# Substitutions in a minibinder against a Porphyromonas SH3 domain protein

The binder covers an extended surface of the target, an SH3 domain protein from Porphyromonas. This surface takes in a hydrophobic strand near the C-terminus, the acidic stretch before it, and a patch of aliphatic and aromatic side chains on other strands.

Target sequence: MKYICKTFLGLSLALGFVLNIHAQSDKFGQVNATNVNLRNHPTTQSKVVGKLQKNEDVIILNRSRTNSDAVEAILLKDAKFYSQEGEYRFTLPKGKAVELLAFDPEADVYHVSYVNAGVKGYTKLDRTSVKTITYEQWYYIQRKKTGAKGWVLARYIDLAEDVDDDSIVVYED

Starting binder, 81 residues: MSSFYPFKIRIKLPRRLVERILRLYRKHGFTAVRLSNRMIQVMAVAPSEEESEELKEEAIRLVKEEMKKLGYEVEVKPSEQ

Predicted complex (target, then binder):
């Protein structure tokens, strides 16, 4: 009776490890630049906790969650929004995130939209009225050599699955 | 009076070409942004649905022509749901 515990313990540990692997998508990658910042949060303002070196092997443990729209506009001032015909619809306060539709370099304005309680509105904003945020992906990685963990911009990691993939694909709605 | 008819497309391409293609689109008046190490998004607005479709077709033509100069073929697919 006392010596049967080894078998149950081993099985429980193996099952536990399998479940953990299924809950996370493990991917392998390699650092593609020198002195890449490893950070404690997925932002460029966060603390640098290490430096990654070119050709260093890493394990991708997680990815930052970005919304499906890669670009947002954040209001720097209150803004009025209108129908496509120019009729006033609503006002949004400073700090509100809105959808960027395009930047017009000739007029130096941003075209934005928002859906407020089912009502869509549009406006044009100059640079003093809006800032744009591009949500670039981050990887949470573990350095294979040291085991150290942190966040790094995805652009600095070549995924093993992308090696020799020269495909070019346009996705259209 | 003025209507906004946006389009956007996403392009997956080799990492080494991303900055080249961003510059190409920006030079031609499109809004282009990097989403990841192999993905960009291209956007514009037009005053009509027909003009928006024409801009989208032009955006696709631009990348096809540029990639052909480098010996790449471009596949066009509908967006994944």
């Amino acid at each position: 009776m006392k010596y049967i515990c080894k078998t149950f313990l081993g099985l429980s540990l193996a099952l536990g490890f399998v479940l953990n692997i299924h809950a996370q998508s493990d991917k392998f990658g390699q650092v593609n630049a020198t002195n890449v910042n490893l950070r404690n949060h997925p932002t460029t303002q966060s603390k640098v906790v290490g430096k990654l070196q070119k050709n260093e092997d890493v394990i991708i443990l997680n990815r930052s969650r970005t919304n499906s729209d890669a670009v947002e506009a954040i209001l720097l001032k209150d803004a009025k929004f209108y129908s496509q015909e120019g009729e006033y619809r609503f006002t949004l306060p400073k700090g509100k995130a809105v959808e960027l539709l395009a930047f017009d370099p000739e007029a130096d304005v941003y075209h934005v939209s928002y859906v407020n309680a089912g009502v869509k509105g549009y406006t044009k904003l100059d640079r003093t009225s809006v800032k744009t945020i591009t949500y670039e992906q981050w990887y949470y990685i573990q350095r294979k050599k040291t085991g150290a963990k942190g966040w790094v911009l995805a652009r600095y990691i070549d995924l093993a699955e992308d090696v020799d993939d020269d495909s070019i694909v346009v996705y259209e709605d | 009076m003025s209507s906004f008819y946006p389009f956007k497309i996403r392009i997956k391409l080799p990492r080494r070409l991303v900055e080249r293609i961003l510059r190409l689109y920006r030079k031609h008046g499109f809004t282009a942004v990097r989403l990841s190490n192999r993905m960009i998004q291209v956007m514009a607005v037009a005053p009509s649905e027909e003009e928006s479709e024409e801009l989208k077709e032009e955006a696709i033509r631009l990348v096809k022509e540029e990639m052909k100069k480098l010996g790449y073929e471009v596949e066009v697919k509908p967006s994944e749901q």

All structures and outcomes here are model predictions, so experiments might show something different. Each step is compared with the parent sequence, meaning the best design so far.

## E75D

Q: Could E75D, in the binder's fourth strand, weaken the interaction with the target?

A: Unlikely; predicted binding stays similar. Either residue hydrogen-bonds through its backbone to target I168 and V170, which probably explains why a shorter side chain matters little. The substitution is not kept.

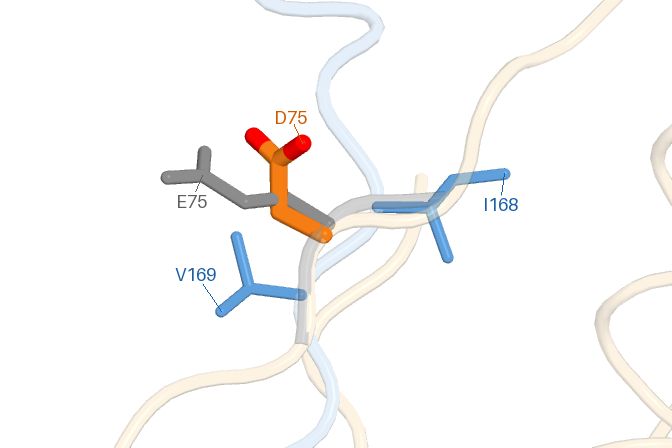
E75D near target I168 and V169, with the old side chain gray, the new one orange and target residues blue. Each close-up shows one of several predicted models, with close polar atoms joined by dashes; the text goes by what most predictions agree on, which may be fewer bonds.

## P6M/M67E/E80R

Q: How would you characterise the impact of P6M/M67E/E80R on the bound state?

A: It is predicted to be strongly destabilised, and the parent sequence stays. In the binder's first strand, P6 rests against target L101, which methionine hardly reaches. In its second helix, E67 still meets target I168 but puts a charge beside that hydrophobic side chain. Binder loop position 80 has no lasting contact either way. The first two substitutions are plausible causes, though neither is isolated.

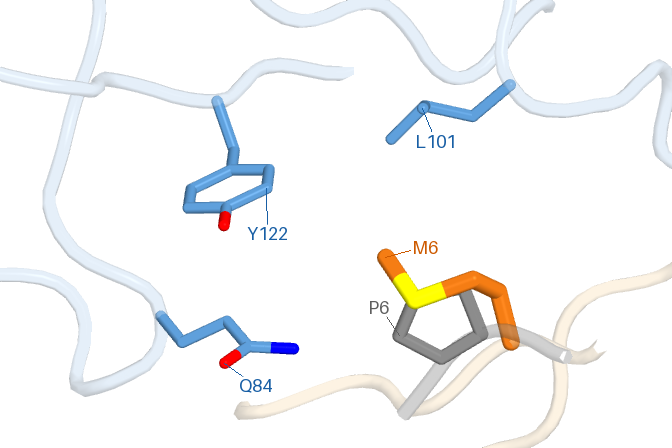
P6M with target Q84, L101 and Y122.

## F4L

Q: Is F4L, in the binder's N-terminal loop, likely to harm binding?

A: No, it is predicted to be neutral. Leucine loses contact with target K124 but retains H111, Y122 and the backbone hydrogen bond to Q84, which apparently suffices. The parent sequence keeps F4.

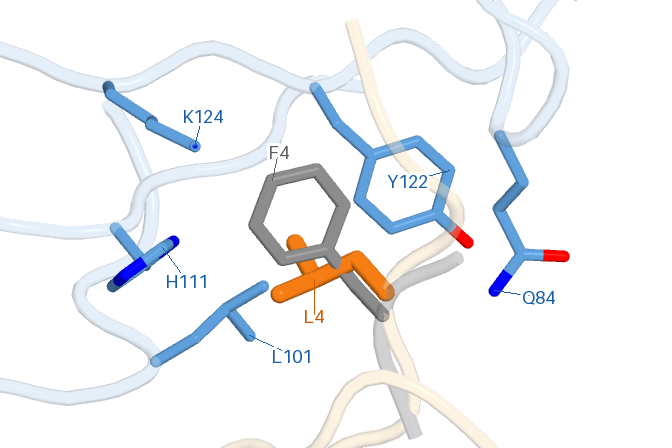
F4L with target Q84, H111, Y122 and K124.

## R38E

Q: Would R38E, in a binder loop, be a gain or a loss for binding?

A: Neither, by prediction, so R38 stays. Arginine forms salt bridges with target D162 and D165 and hydrogen-bonds to the backbone of D165 and S167. Glutamate gives these up and brings a like charge near D162. New hydrogen bonds, from binder K12 to target S167 and binder R10 to target D69, may compensate.

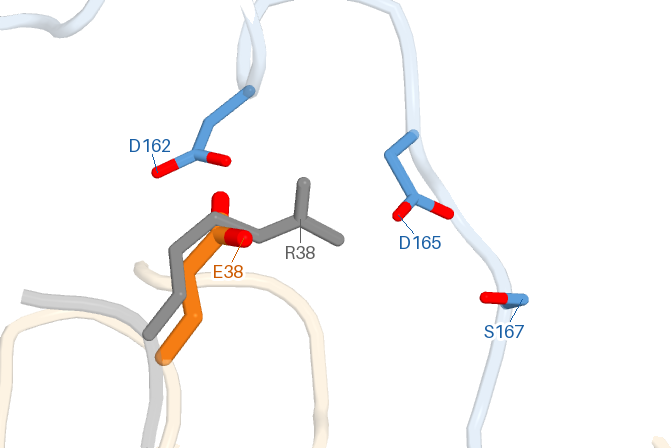
R38E with target D162, D165 and S167.

## E73D

Q: Could E73D weaken the interaction?

A: Unlikely; it is expected to stay similar. This binder loop position only grazes target I168 with either side chain, and its charge is unchanged. The substitution is not adopted.

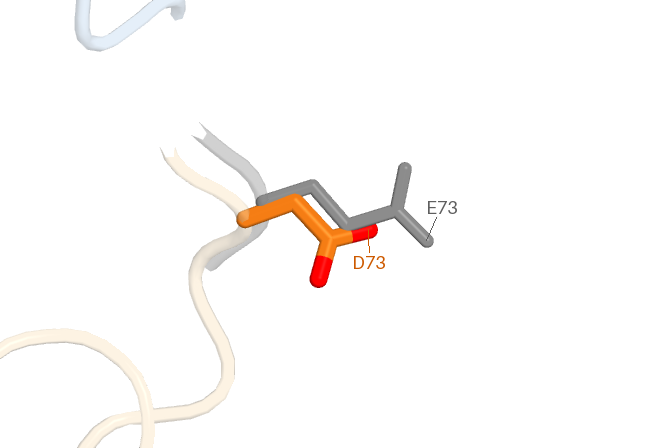
E73D, with no target residue close enough to be drawn.

## R38T

Q: How does R38T affect the bound state?

A: The modelled bound state is about as stable, and R38 again remains. Threonine touches target D162 without arginine's salt bridges, while binder K12 and R15 gain hydrogen bonds to target S167 and R155, respectively. Together with R38E, this suggests that the arginine is dispensable.

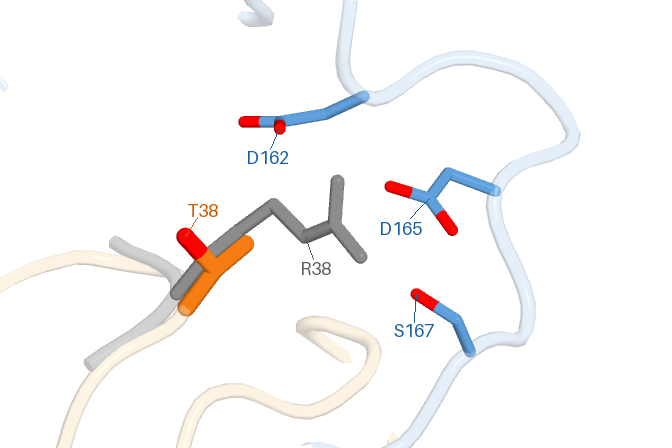
R38T with target D162, D165 and S167.

## K56E

Q: Is K56E, in the binder's second helix, likely to be harmful?

A: No, the prediction is neutral. A salt bridge to target E172 becomes a pairing of like charges, so the contacts alone do not explain the tolerance. The parent sequence is unchanged.

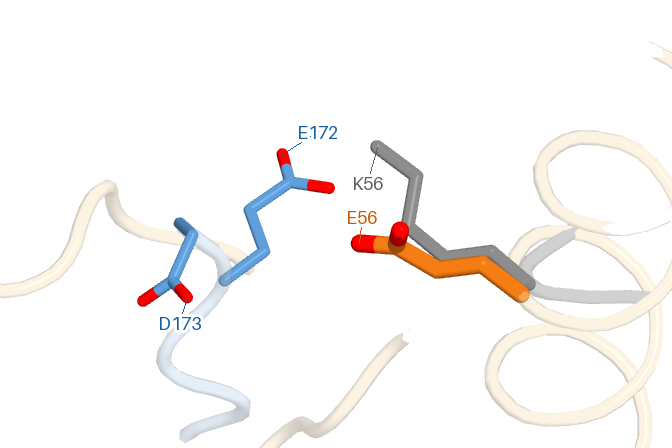
K56E with target E172 and D173.

## L13D/L35I/K77I

Q: Would L13D/L35I/K77I be a gain or a loss?

A: A large predicted loss, and the set is dropped. The variant cannot be placed reliably on the target, so its contacts are unknown. In the parent sequence, L13 lies against target I168, L35 touches target A70 and pairs with the Q137 backbone, and K77 runs alongside target V169 to E172. Aspartate beside I168 could be costly, but either isoleucine may also contribute.

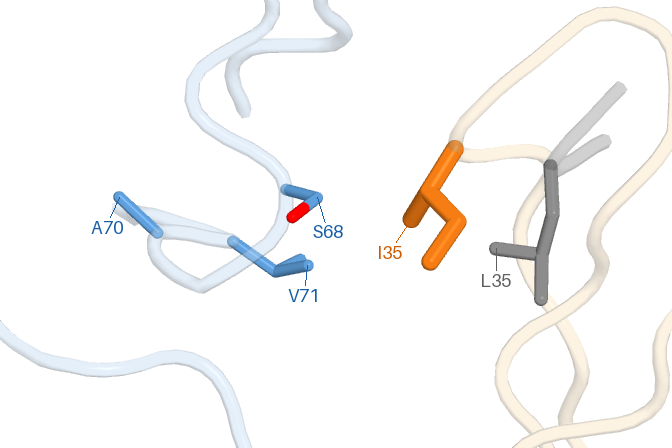
L35I with target S68, A70 and V71.

## T31F/N37R/I60V

Q: Could T31F/N37R/I60V weaken the interaction?

A: Yes, it is predicted to, and the set is not kept. Binder F31 trades a hydrogen bond to the target F103 backbone for packing against L100, A102, F103 and Y110. Binder R37 leaves target R155 and I157 for Y139, L159 and a salt bridge with D162, but approaches the positive R63. The smaller binder V60 largely loses its contact with target V170. Any of these costs might outweigh the new contacts.

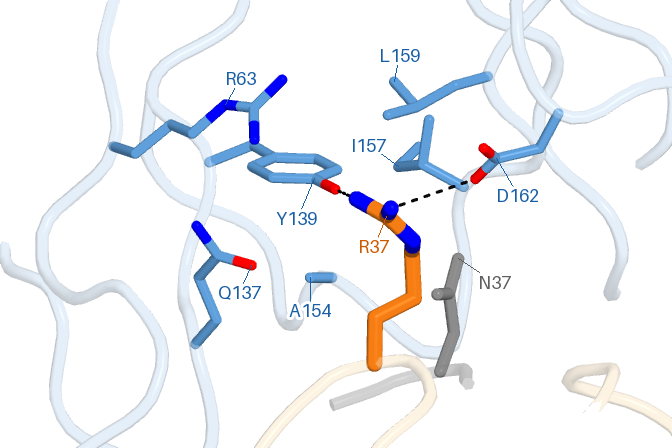
N37R with target R63, Y139, I157, L159 and D162.

## A44S

Q: How would you characterise the impact of A44S, in the binder's third strand?

A: The bound state is predicted to be stabilised, and this becomes the parent sequence. Serine, like alanine, only brushes target L101 and A102. Elsewhere, binder V33, M39 and M43 gain contacts with target Y135, N67 and V71, respectively. The benefit may therefore be indirect, through a shift in how the binder's strands sit.

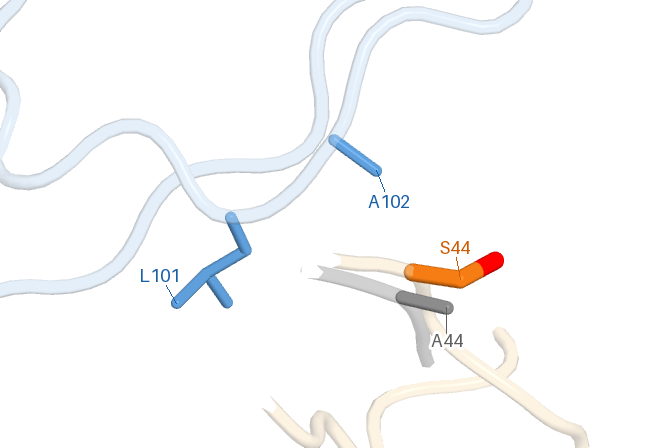
A44S with target L101 and A102.

## R23K/M67L/E80S

Q: Is R23K/M67L/E80S likely to harm binding?

A: No, it is predicted to be beneficial, and all three join A44S in the parent sequence. Binder positions 23, in the first helix, and 80 make no persistent target contact before or after. Binder L67 meets target I168 as methionine does. Leucine is hydrophobic and less flexible, which may suit that spot, but the gain cannot be assigned to one substitution.

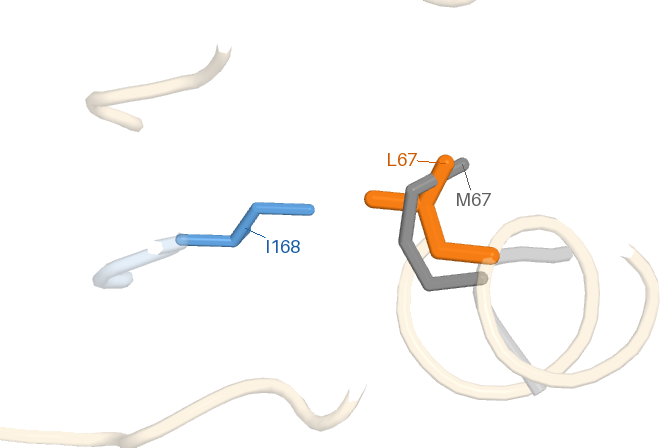
M67L with target I168.

## P6Y

Q: Would P6Y be a gain or a loss for binding?

A: A predicted loss, so P6 stays. Tyrosine retains target L101, reaches H111 and Y122, and hydrogen-bonds to H111. However, binder F4 loses target Y122 and T123, and binder K8 loses its salt bridge to target E99. Compact proline may hold this segment in place better than a larger residue, a reading that also fits the step containing P6M.

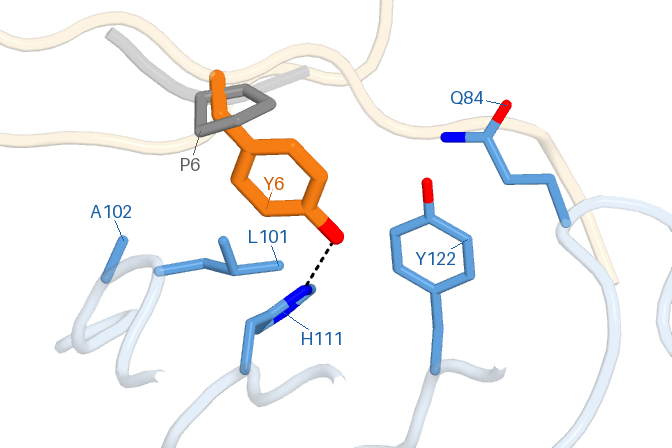
P6Y with target L101, H111 and Y122.

## F4L in the updated parent sequence

Q: Could F4L weaken the interaction in this background?

A: Unlikely; computed binding stays similar, and F4 is retained. Leucine keeps target Y122 and the backbone hydrogen bond to Q84 while losing H111, T123 and K124. The aromatic ring's wider reach seems to add little.

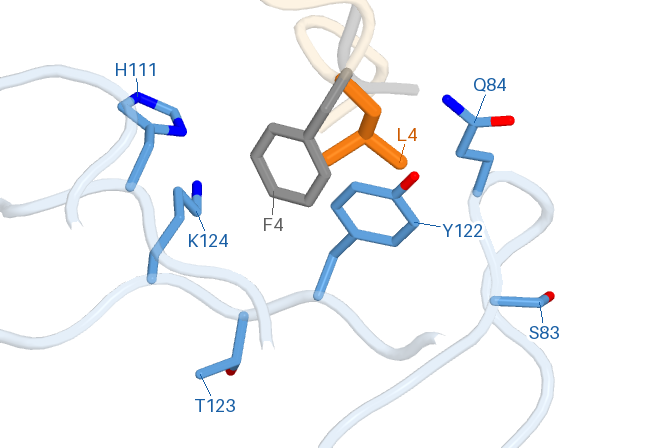
F4L with target Q84, H111, Y122, T123 and K124.

## E19D/T31N/L35Y

Q: What does E19D/T31N/L35Y do to the bound state?

A: It is predicted to destabilise it greatly, and the set is discarded. In the binder's second strand, L35 lies against target Y135 and pairs with the Q137 backbone, whereas tyrosine loses both and meets D69. Binder N31 preserves the hydrogen bond to target F103, and binder D19 loses only a glancing contact with target R155. A poor fit of the bulkier Y35 is plausible, though it is not tested alone.

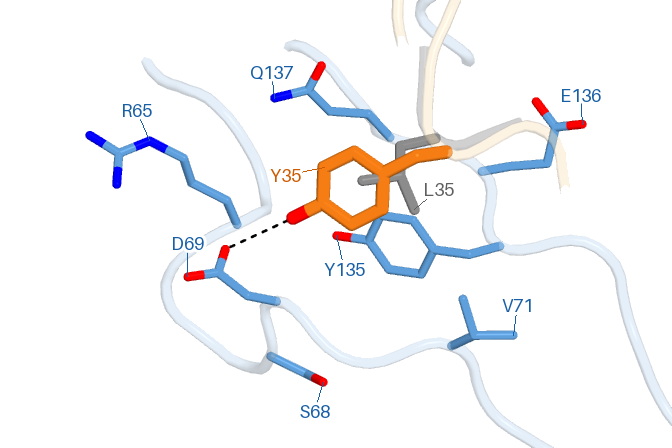
L35Y with target D69, Y135 and Q137.

## K12D

Q: Is K12D, in the binder's first strand, likely to be harmful?

A: Yes, it is predicted to harm binding, and K12 stays. Backbone pairing with target V169 survives, but the salt bridges that lysine now makes with target D162 and D165 disappear. Binder K8, R10 and L35 also lose contacts. The acidic stretch probably repels aspartate.

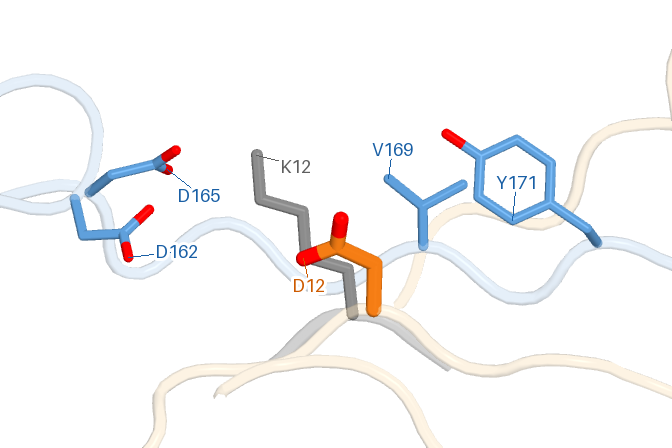
K12D with target D162, D165, V169 and Y171.

## The resulting design

The best design carries R23K/A44S/M67L/E80S and is predicted to bind far better than the starting binder.

Final sequence: MSSFYPFKIRIKLPRRLVERILKLYRKHGFTAVRLSNRMIQVMSVAPSEEESEELKEEAIRLVKEELKKLGYEVEVKPSSQ

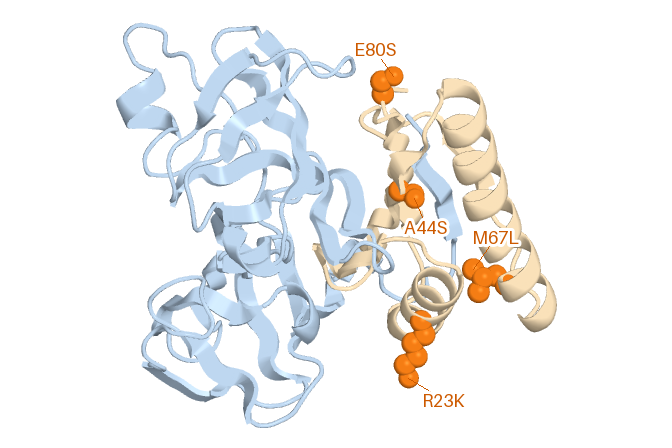
The final complex, with the target pale blue, the binder pale orange and side chains that differ from the start as orange spheres.

## What this target wants from a binder

The predictions favor backbone pairing of binder R10, K12, E75, K77 and S79 with the target strand from I168 to E172. Hydrophobic side chains accompany it: binder L13 and L67 at target I168, and binder I9, I11 and I60 at target V170.

Single substitutions support compact proline at binder position 6, serine at 44, and a positive side chain at 12 facing target D162 and D165. Other salt bridges appear less important, since binder positions 38 and 56 tolerate charge reversal, and position 4 accepts leucine as well as phenylalanine.

The predictions disfavor binder Y6 and D12. Less certainly, because the evidence comes from combined substitutions, they also argue against placing acids beside target I168 or replacing binder T31 or L35.